# Changing a nanobody against a four helix bundle protein

The target is a four helix bundle protein from Flavobacteriales, possibly just one domain of it.

Target sequence: MRFTSKSDLLLPLHHIQRAIHAFFAEVNEQALQLIMHHPECEAEAQRIVRKSNSLLRQHIGTFKSTLWQTNTDSAALKKLCNDAQTDSLKLLRRIQQAAANPEAFAAARPTNKKA

Starting nanobody, numbered sequentially along the chain: DVQLQESGGGSVQAGGSLTLSCTASGLISQIYFMGWYRQAPGKERELIATIRRRGTTNYKDSVQGRFIITRDNTGDNTKSTVTLQMNRLKPEDTAVYYCNTVDRQTFRRTWGQGTRVTVSS

Computed backbone of the complex, before any changes:
Amino acid sequence: MRFTSKSDLLLPLHHIQRAIHAFFAEVNEQALQLIMHHPECEAEAQRIVRKSNSLLRQHIGTFKSTLWQTNTDSAALKKLCNDAQTDSLKLLRRIQQAAANPEAFAAARPTNKKA
Amino acid sequence: DVQLQESGGGSVQAGGSLTLSCTASGLISQIYFMGWYRQAPGKERELIATIRRRGTTNYKDSVQGRFIITRDNTGDNTKSTVTLQMNRLKPEDTAVYYCNTVDRQTFRRTWGQGTRVTVSS
């Protein structure tokens, strides 16, 4: 490997930070789709988005603090990216589950009785 | 924050047409979509039509082919106006119609005050 300094890592690091943002941007887009198509899932979608935004801040914070350590290598950066992706995939599965059974989110509300 | 102004409701006989309008003002750059919900007496609000900022539309099956949502892309960039052309109206379309937006950053909804549509047989 010819890259041995942190300055040689700046372009790949920029791409890693973009990837982390993209993982949670996809979660948020799919949550908006859930709101659009299944109004009964609105509260669940909003909970997912709040968690997504919290996780993004946590992962970006961890990424930045790792960059300031003297022993940062490519394996550590790959793990940071993979951890963020794993969290985003959990939220995407949660969205998929809500979309597949939206009636479950209407069942906790007051019933509308037929006239 | 976004403010919504609705207009265009009223009474019409079955088979008739109405056009609803909704103008958003304020922080409109964050709007993900604008759309229309309706609430019939004794029922929950339901989404019937949306238009996203890039122009993609979606319709509930019960209005597909009869209702057309469009956005005015011209004029004042401090406002965003959508219209809902409602054709071949049925008594089942009787409801209060609500314009609605969702902010793409906060995911918070803003509702209009509602406009009444009555379709008599």

Every structure and binding effect described here is computed, not measured.

## V102K

What happens when a lysine replaces this valine in the nanobody's CDR3?

Prediction: Computed binding goes down. In the parent, here the starting design, V102 rests against target I35. The mutant has no reliable modelled placement, so its contacts are unknown, but a charged side chain is probably a poor partner for that hydrocarbon surface. The parent stays.

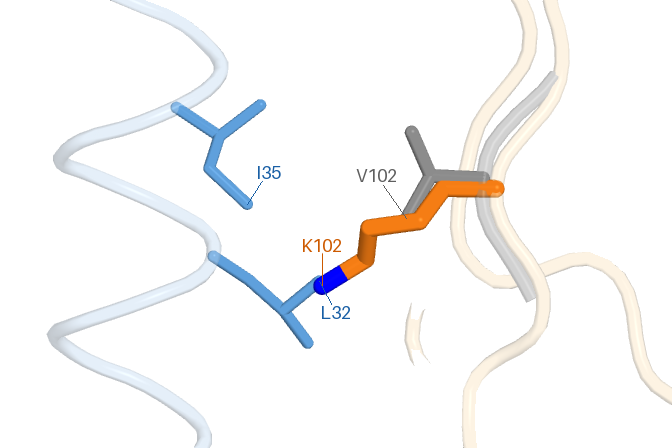
V102K is overlaid on the parent's pose near target L32 and I35, with the old side chain gray, the new one orange and target residues blue. Each close-up shows one of several predicted models, with close polar atoms joined by dashes; the discussion ignores those that don't recur across predictions.

## R52I/F107W

How does the nanobody fare with isoleucine in CDR2 and a larger ring in CDR3?

Prediction: Predicted affinity is lower, and the pair is dropped. The parent's R52 forms a salt bridge with target E29 and lies against M36. Its F107 nestles among target N28, A31, L32, I35 and V49, with a backbone hydrogen bond to Q46. The mutant's pose is uncertain. Isoleucine cannot keep the salt bridge and tryptophan may be too bulky, but their effects cannot be separated here.

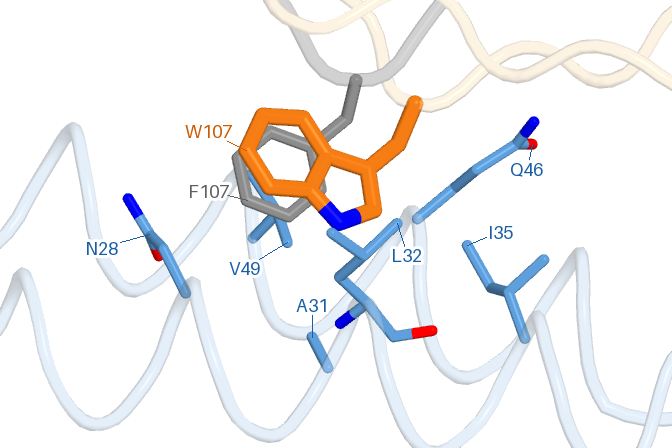
F107W is shown with target N28, A31, L32, I35, Q46 and V49.

## Q105Y/F107E/R109I

What follows from moving the ring and the charge around in CDR3?

Prediction: The effect is predicted to be negative, so the parent is kept. Nanobody Q105 has no lasting contact to lose. F107E, however, puts an acid where a ring meets a largely greasy patch, and R109I removes the partner in a salt bridge with target E42. Either could explain the result, though no dependable pose emerges to show it.

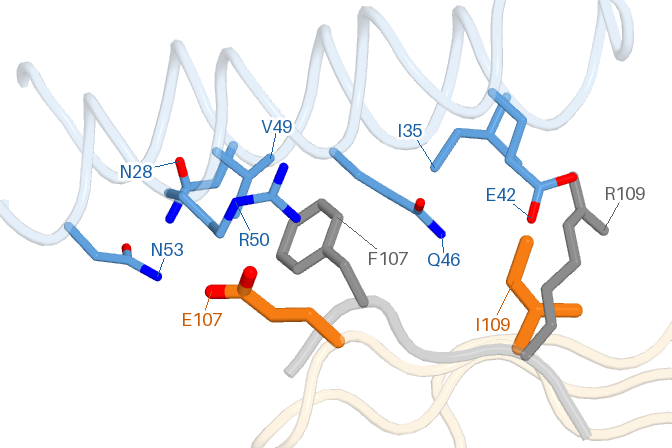
F107E and R109I are overlaid on the parent's pose near target I35, E42, Q46 and V49.

## I28V/N58I

What do a smaller side chain in CDR1 and a less polar one in CDR2 do together?

Prediction: Predicted affinity increases greatly, and this mutant becomes the parent. Nanobody position 28 makes no steady contact before or after. N58 only grazes target M36, whereas I58 sits against both M36 and H37.

The pose also shifts: nanobody F33 reaches target I35, Y37 meets target P110, and E44 forms a salt bridge with the target's R109. Better nonpolar packing at position 58 is a plausible cause, although neither change is tested alone.

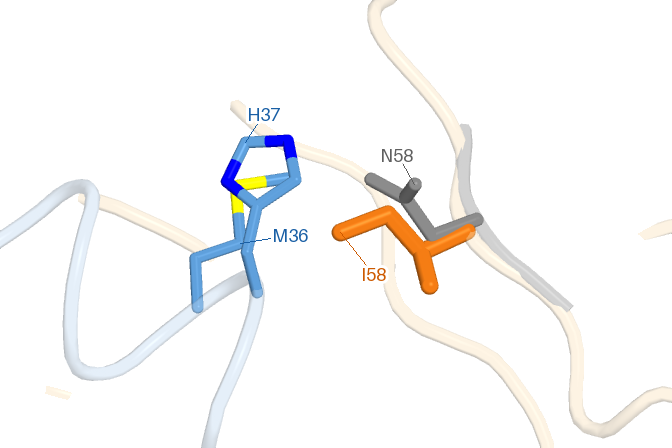
N58I is shown beside target M36 and H37, with the old binder overlaid on the new pose.

## R52L/R53S/Q105V

What if two CDR2 arginines and a CDR3 glutamine all become smaller, uncharged residues?

Prediction: Computed binding goes down sharply, and the parent stands. Of these nanobody residues, only R52 has a steady contact in the parent, against target M36. That makes R52L the natural suspect, but with three changes and no trustworthy pose, the cause remains open.

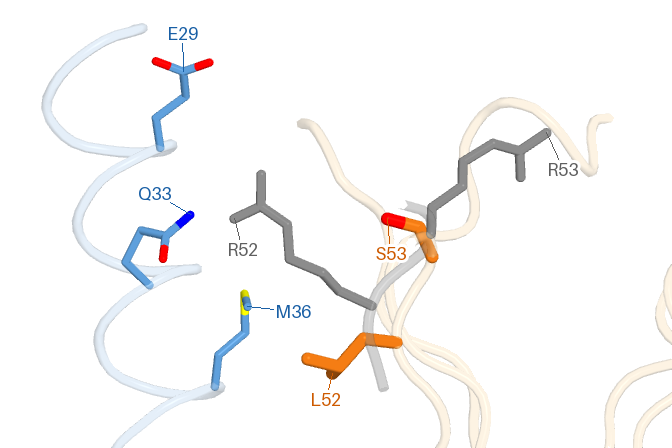
R52L and R53S are shown with target E29, Q33 and M36.

## Y32V

How does valine compare with tyrosine at this CDR1 position?

Prediction: The change is predicted to be damaging and is not kept. Nanobody Y32 hydrogen bonds to target E29 and Q33 while leaning on E29 and L32. Valine retains only the L32 contact.

The pose moves, bringing nanobody F33 to target L32 but costing the contacts with target N28, P110 and R109. Tyrosine seems to suit this spot because it serves polar and nonpolar neighbors at once.

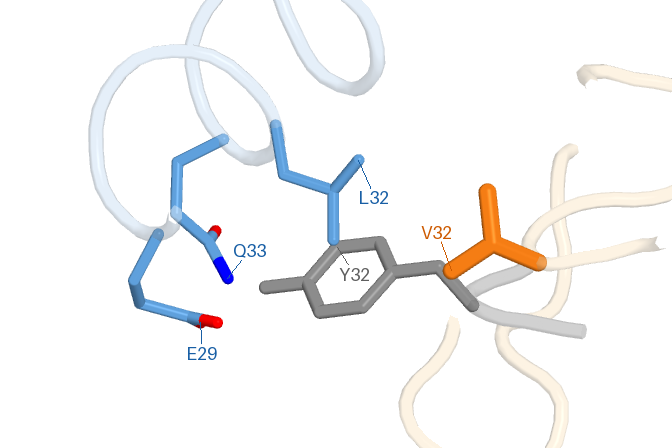
Y32V is shown with target E29, L32 and Q33.

## F33M/R104W

What comes of removing a ring from CDR1 and adding one to CDR3?

Prediction: Predicted affinity is much lower, so neither change is carried forward. The parent's F33 covers target I35 and M36, while R104 just brushes L32. Flexible methionine may be a poor substitute for the flat ring, or tryptophan may crowd the interface. The mutant's placement is too uncertain to tell.

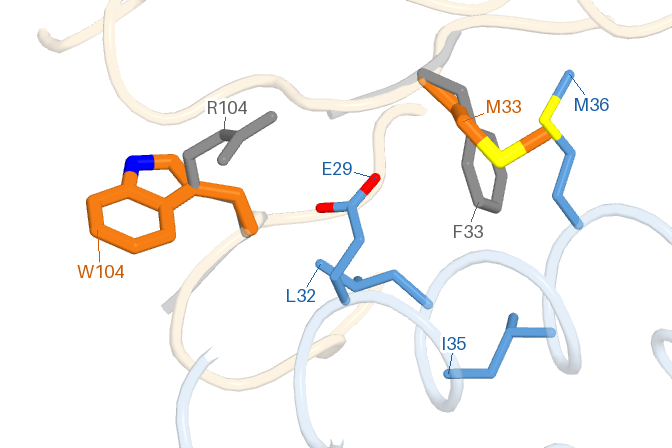
F33M and R104W are overlaid on the parent's pose near target E29, L32, I35 and M36.

## D103M/F107W

How does CDR3 respond to a methionine and a tryptophan?

Prediction: The predicted effect is strongly negative, and the parent remains. Nanobody D103 makes only glancing contact with target L32, while F107 fits closely against the target's helices. As with the earlier mutant carrying F107W, no convincing pose is found. That suggests limited room for the ring, although losing the aspartate could also disturb the loop.

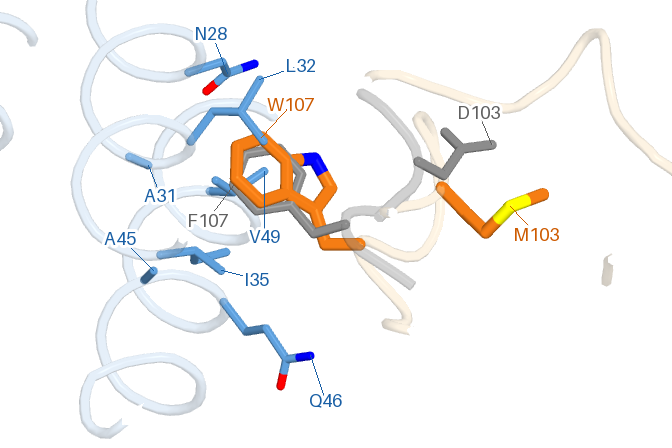
D103M and F107W are shown with target N28, A31, L32, I35, A45, Q46 and V49.

## V102L

What difference does one extra carbon make at this CDR3 position?

Prediction: Computed binding goes up substantially, and V102L joins the parent. In the pose adopted after I28V/N58I, valine only skims target L32. Leucine makes firm contact with I35.

The gain comes even though contacts with target N28, P110 and R109 disappear. Taken with V102K, this suggests that the position rewards extra reach when the side chain stays hydrophobic.

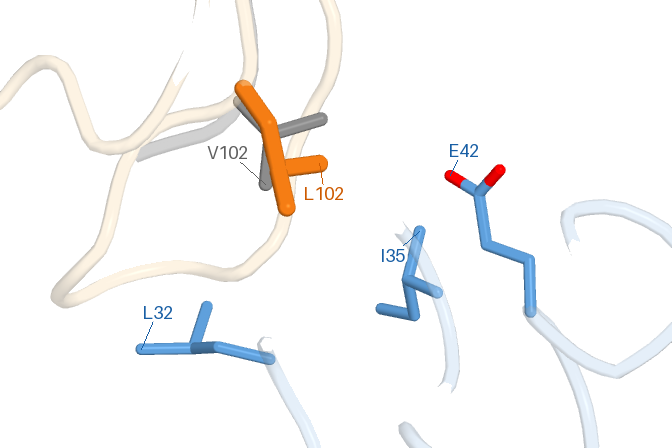
V102L is shown with target L32, I35 and E42.

## R52Y/R104T

What happens when tyrosine and threonine replace arginines in CDR2 and CDR3?

Prediction: Predicted affinity decreases steeply, and the pair is discarded. In the current parent, R52 and R104 both form salt bridges with target E29, and R52 also contacts M36. The mutant cannot be placed with confidence. Taking both positive partners away from the glutamate is a likely explanation.

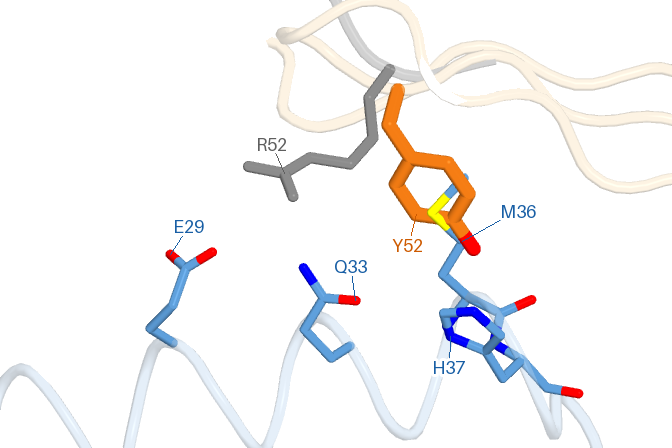
R52Y is overlaid on the parent's pose near target E29, Q33, M36 and H37.

## Y32R

How does arginine fare in place of the CDR1 tyrosine?

Prediction: This change is predicted to be highly damaging, leaving the parent in place. Arginine could in principle pair with target E29, yet the mutant settles into no clear pose. A favorable charge apparently cannot replace the tyrosine's ring against E29 and L32 and its hydrogen bonds to E29 and Q33.

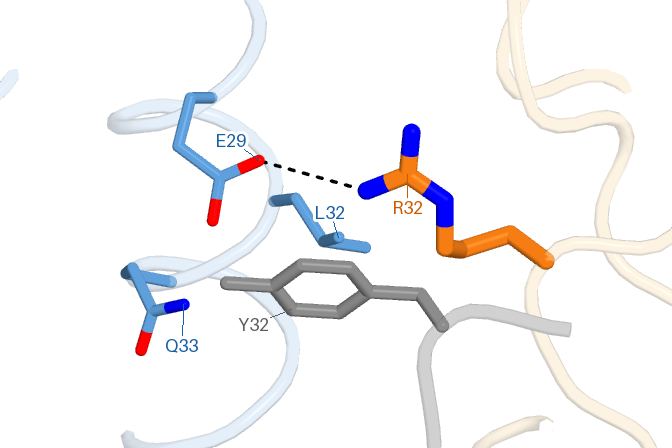
Y32R is shown with target E29, L32 and Q33.

## Y32H/F33V

What if both neighboring aromatic residues in CDR1 get smaller?

Prediction: Predicted affinity is far lower, and the mutant is set aside. Nanobody H32 keeps contact with target L32 but loses the tyrosine's hydrogen bonds. V33 also touches target L32, giving up the phenylalanine's hold on I35 and M36.

In the shifted pose, nanobody R52 meets target L32 and Q105 makes a backbone hydrogen bond with target N53, while L102 leaves I35. These new contacts seem a poor trade for those lost.

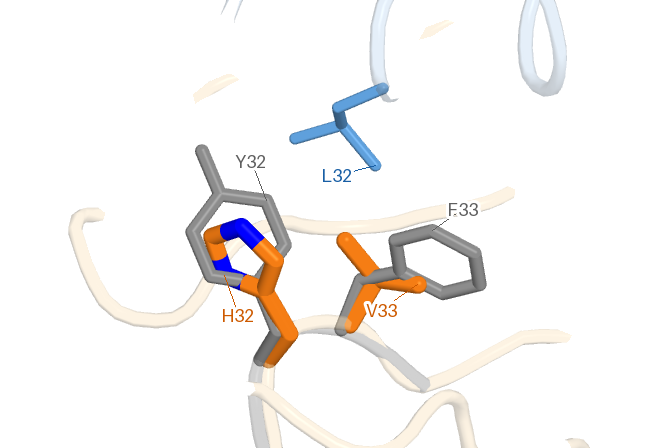
Y32H and F33V are shown beside target L32, with the old binder overlaid on the new pose.

## R52I

What does this CDR2 isoleucine do on its own?

Prediction: Computed binding goes down a long way, so the arginine stays. Nanobody R52 pairs its charged tip with target E29 and also lies against M36. Isoleucine is shorter and uncharged, and the mutant has no reliable pose. This single change shows that the predictions depend on R52, in line with the earlier mutants that replace it.

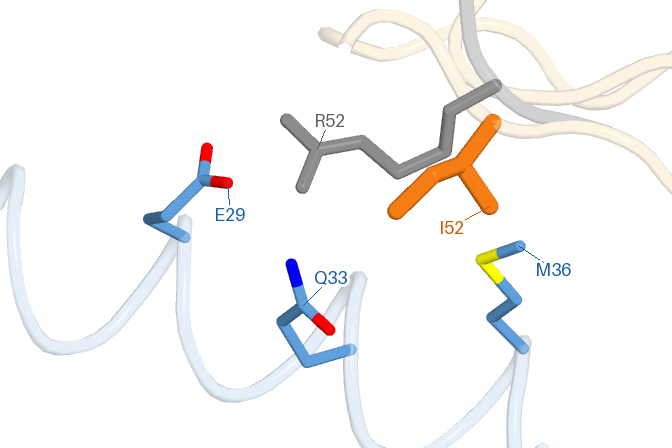
R52I is overlaid on the parent's pose near target E29, Q33 and M36.

## Q105V

What is the effect of this CDR3 valine alone?

Prediction: The change is predicted to be tolerated, with affinity about the same, and the parent is retained. Neither glutamine nor valine holds a steady contact, though nanobody R104 gains one with target L32. This hints that the loss with R52L/R53S/Q105V comes from its CDR2 changes.

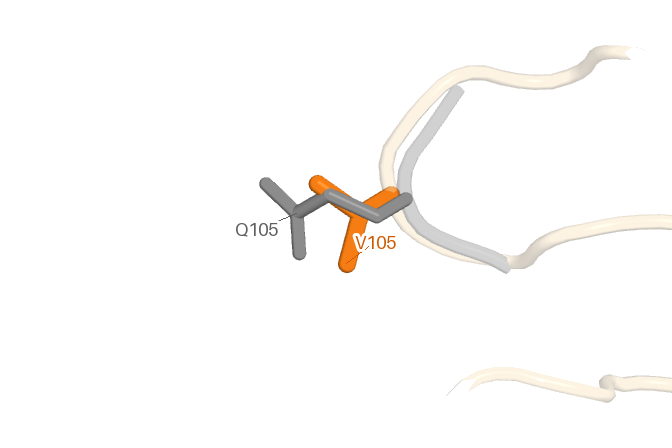
Q105V is shown with no target residue close enough to draw.

## R104P/F107Y/R109Q

How does CDR3 take a proline, a tyrosine and a glutamine together?

Prediction: The predicted effect is negative and large, so all three are dropped. The nanobody gives up the charges that let R104 pair with target E29 and R109 with target E42. It also adds a hydroxyl to the ring that sits among target A31, L32, I35 and V49, and proline may reshape the loop. With no credible pose, the blame cannot be divided.

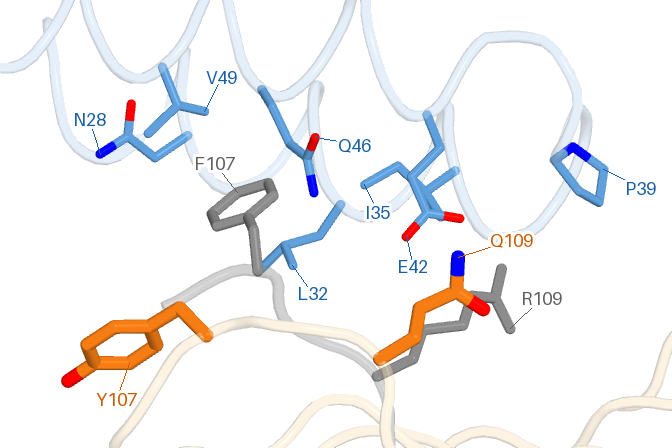
F107Y and R109Q are overlaid on the parent's pose near target L32, I35, E42, Q46 and V49.

## Y32T

What happens with a smaller hydroxyl-bearing residue at this CDR1 position?

Prediction: Predicted affinity decreases markedly, and tyrosine is kept. Threonine touches target L32 but makes neither hydrogen bond, probably because it is too short to reach E29 and Q33.

The pose shifts, with nanobody F33 meeting target L32 and Q105 making a backbone hydrogen bond with N53. Meanwhile nanobody T50, I58 and L102 lose target M36, H37 and I35, respectively.

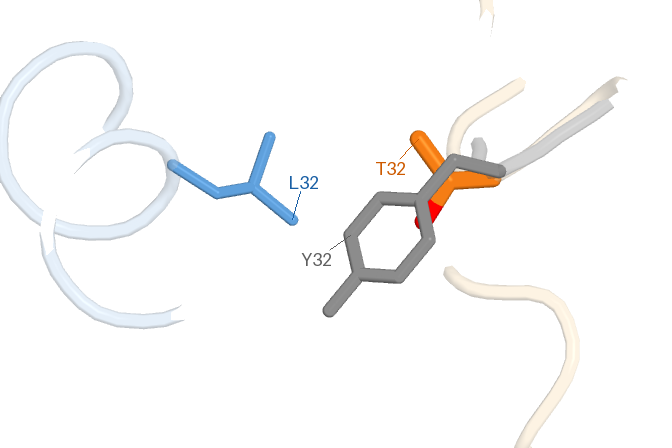
Y32T is shown beside target L32, with the old binder overlaid on the new pose.

## Q30R/T57I/R109S

What results from making one change in each CDR?

Prediction: The combination is predicted to be advantageous and is carried forward. Nanobody positions 30 and 57 have no steady contact before or after. At 109, the arginine's packing and salt bridge with target E42 give way to serine's hydrogen bonds with the same residue, one involving backbone.

The pose adjusts. Nanobody Y37 hydrogen bonds to the backbone of target M36, and L102 and R104 gain contact with L32, while F33 loses I35 and I58 loses M36. Serine may let the loop settle more comfortably, but no mutant isolates it.

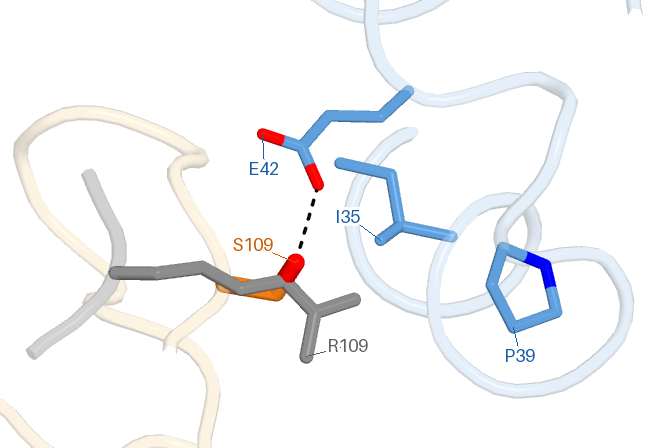
R109S is shown with target I35, P39 and E42.

## The best design and what this target wants

The best design carries I28V/Q30R/T57I/N58I/V102L/R109S. Its predicted affinity is much higher than that of the starting nanobody, and its interface is modelled with confidence.

Final sequence: DVQLQESGGGSVQAGGSLTLSCTASGLVSRIYFMGWYRQAPGKERELIATIRRRGTIIYKDSVQGRFIITRDNTGDNTKSTVTLQMNRLKPEDTAVYYCNTLDRQTFRSTWGQGTRVTVSS

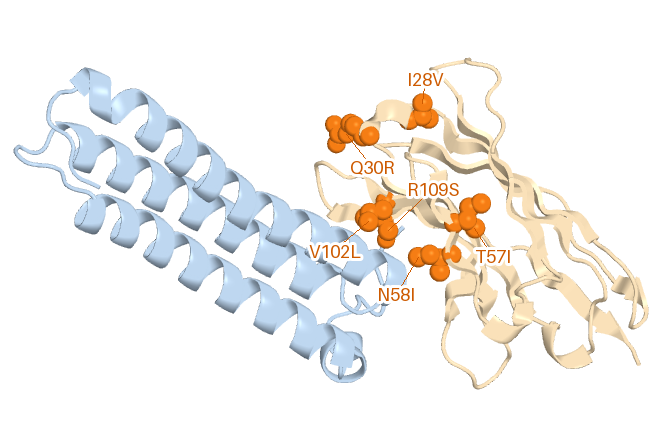
The whole final complex is shown with the target pale blue, the binder pale orange and side chains that differ from the start as orange spheres.

The predictions favor hydrophobic cover for the helical face formed by target L32, I35 and M36. Leucine at nanobody position 102 reaches L32 and I35, and F107 spreads across both and on to N28, A31 and V49. Nanobody F33, L47, T50 and R52 surround target M36. Beside them, I58 meets target H37, and framework residues Y37 and W111 meet target P39.

Around that face, the predictions favor specific polar partners. Target E29 takes a hydrogen bond from nanobody Y32 and a salt bridge from R52, the two residues whose importance is best supported by single changes. Target E42 can be served by hydrogen bonds from S109, without a salt bridge. Nanobody position 105 tolerates valine, while framework E44 sits near the like charges of target E40 and E103, a possible weakness that remains untested.

The predictions argue against lysine at nanobody position 102 and against replacing Y32 or R52. Every mutant that alters F33 or F107 also fares worse, though always alongside other changes, so keeping both phenylalanines is the cautious choice.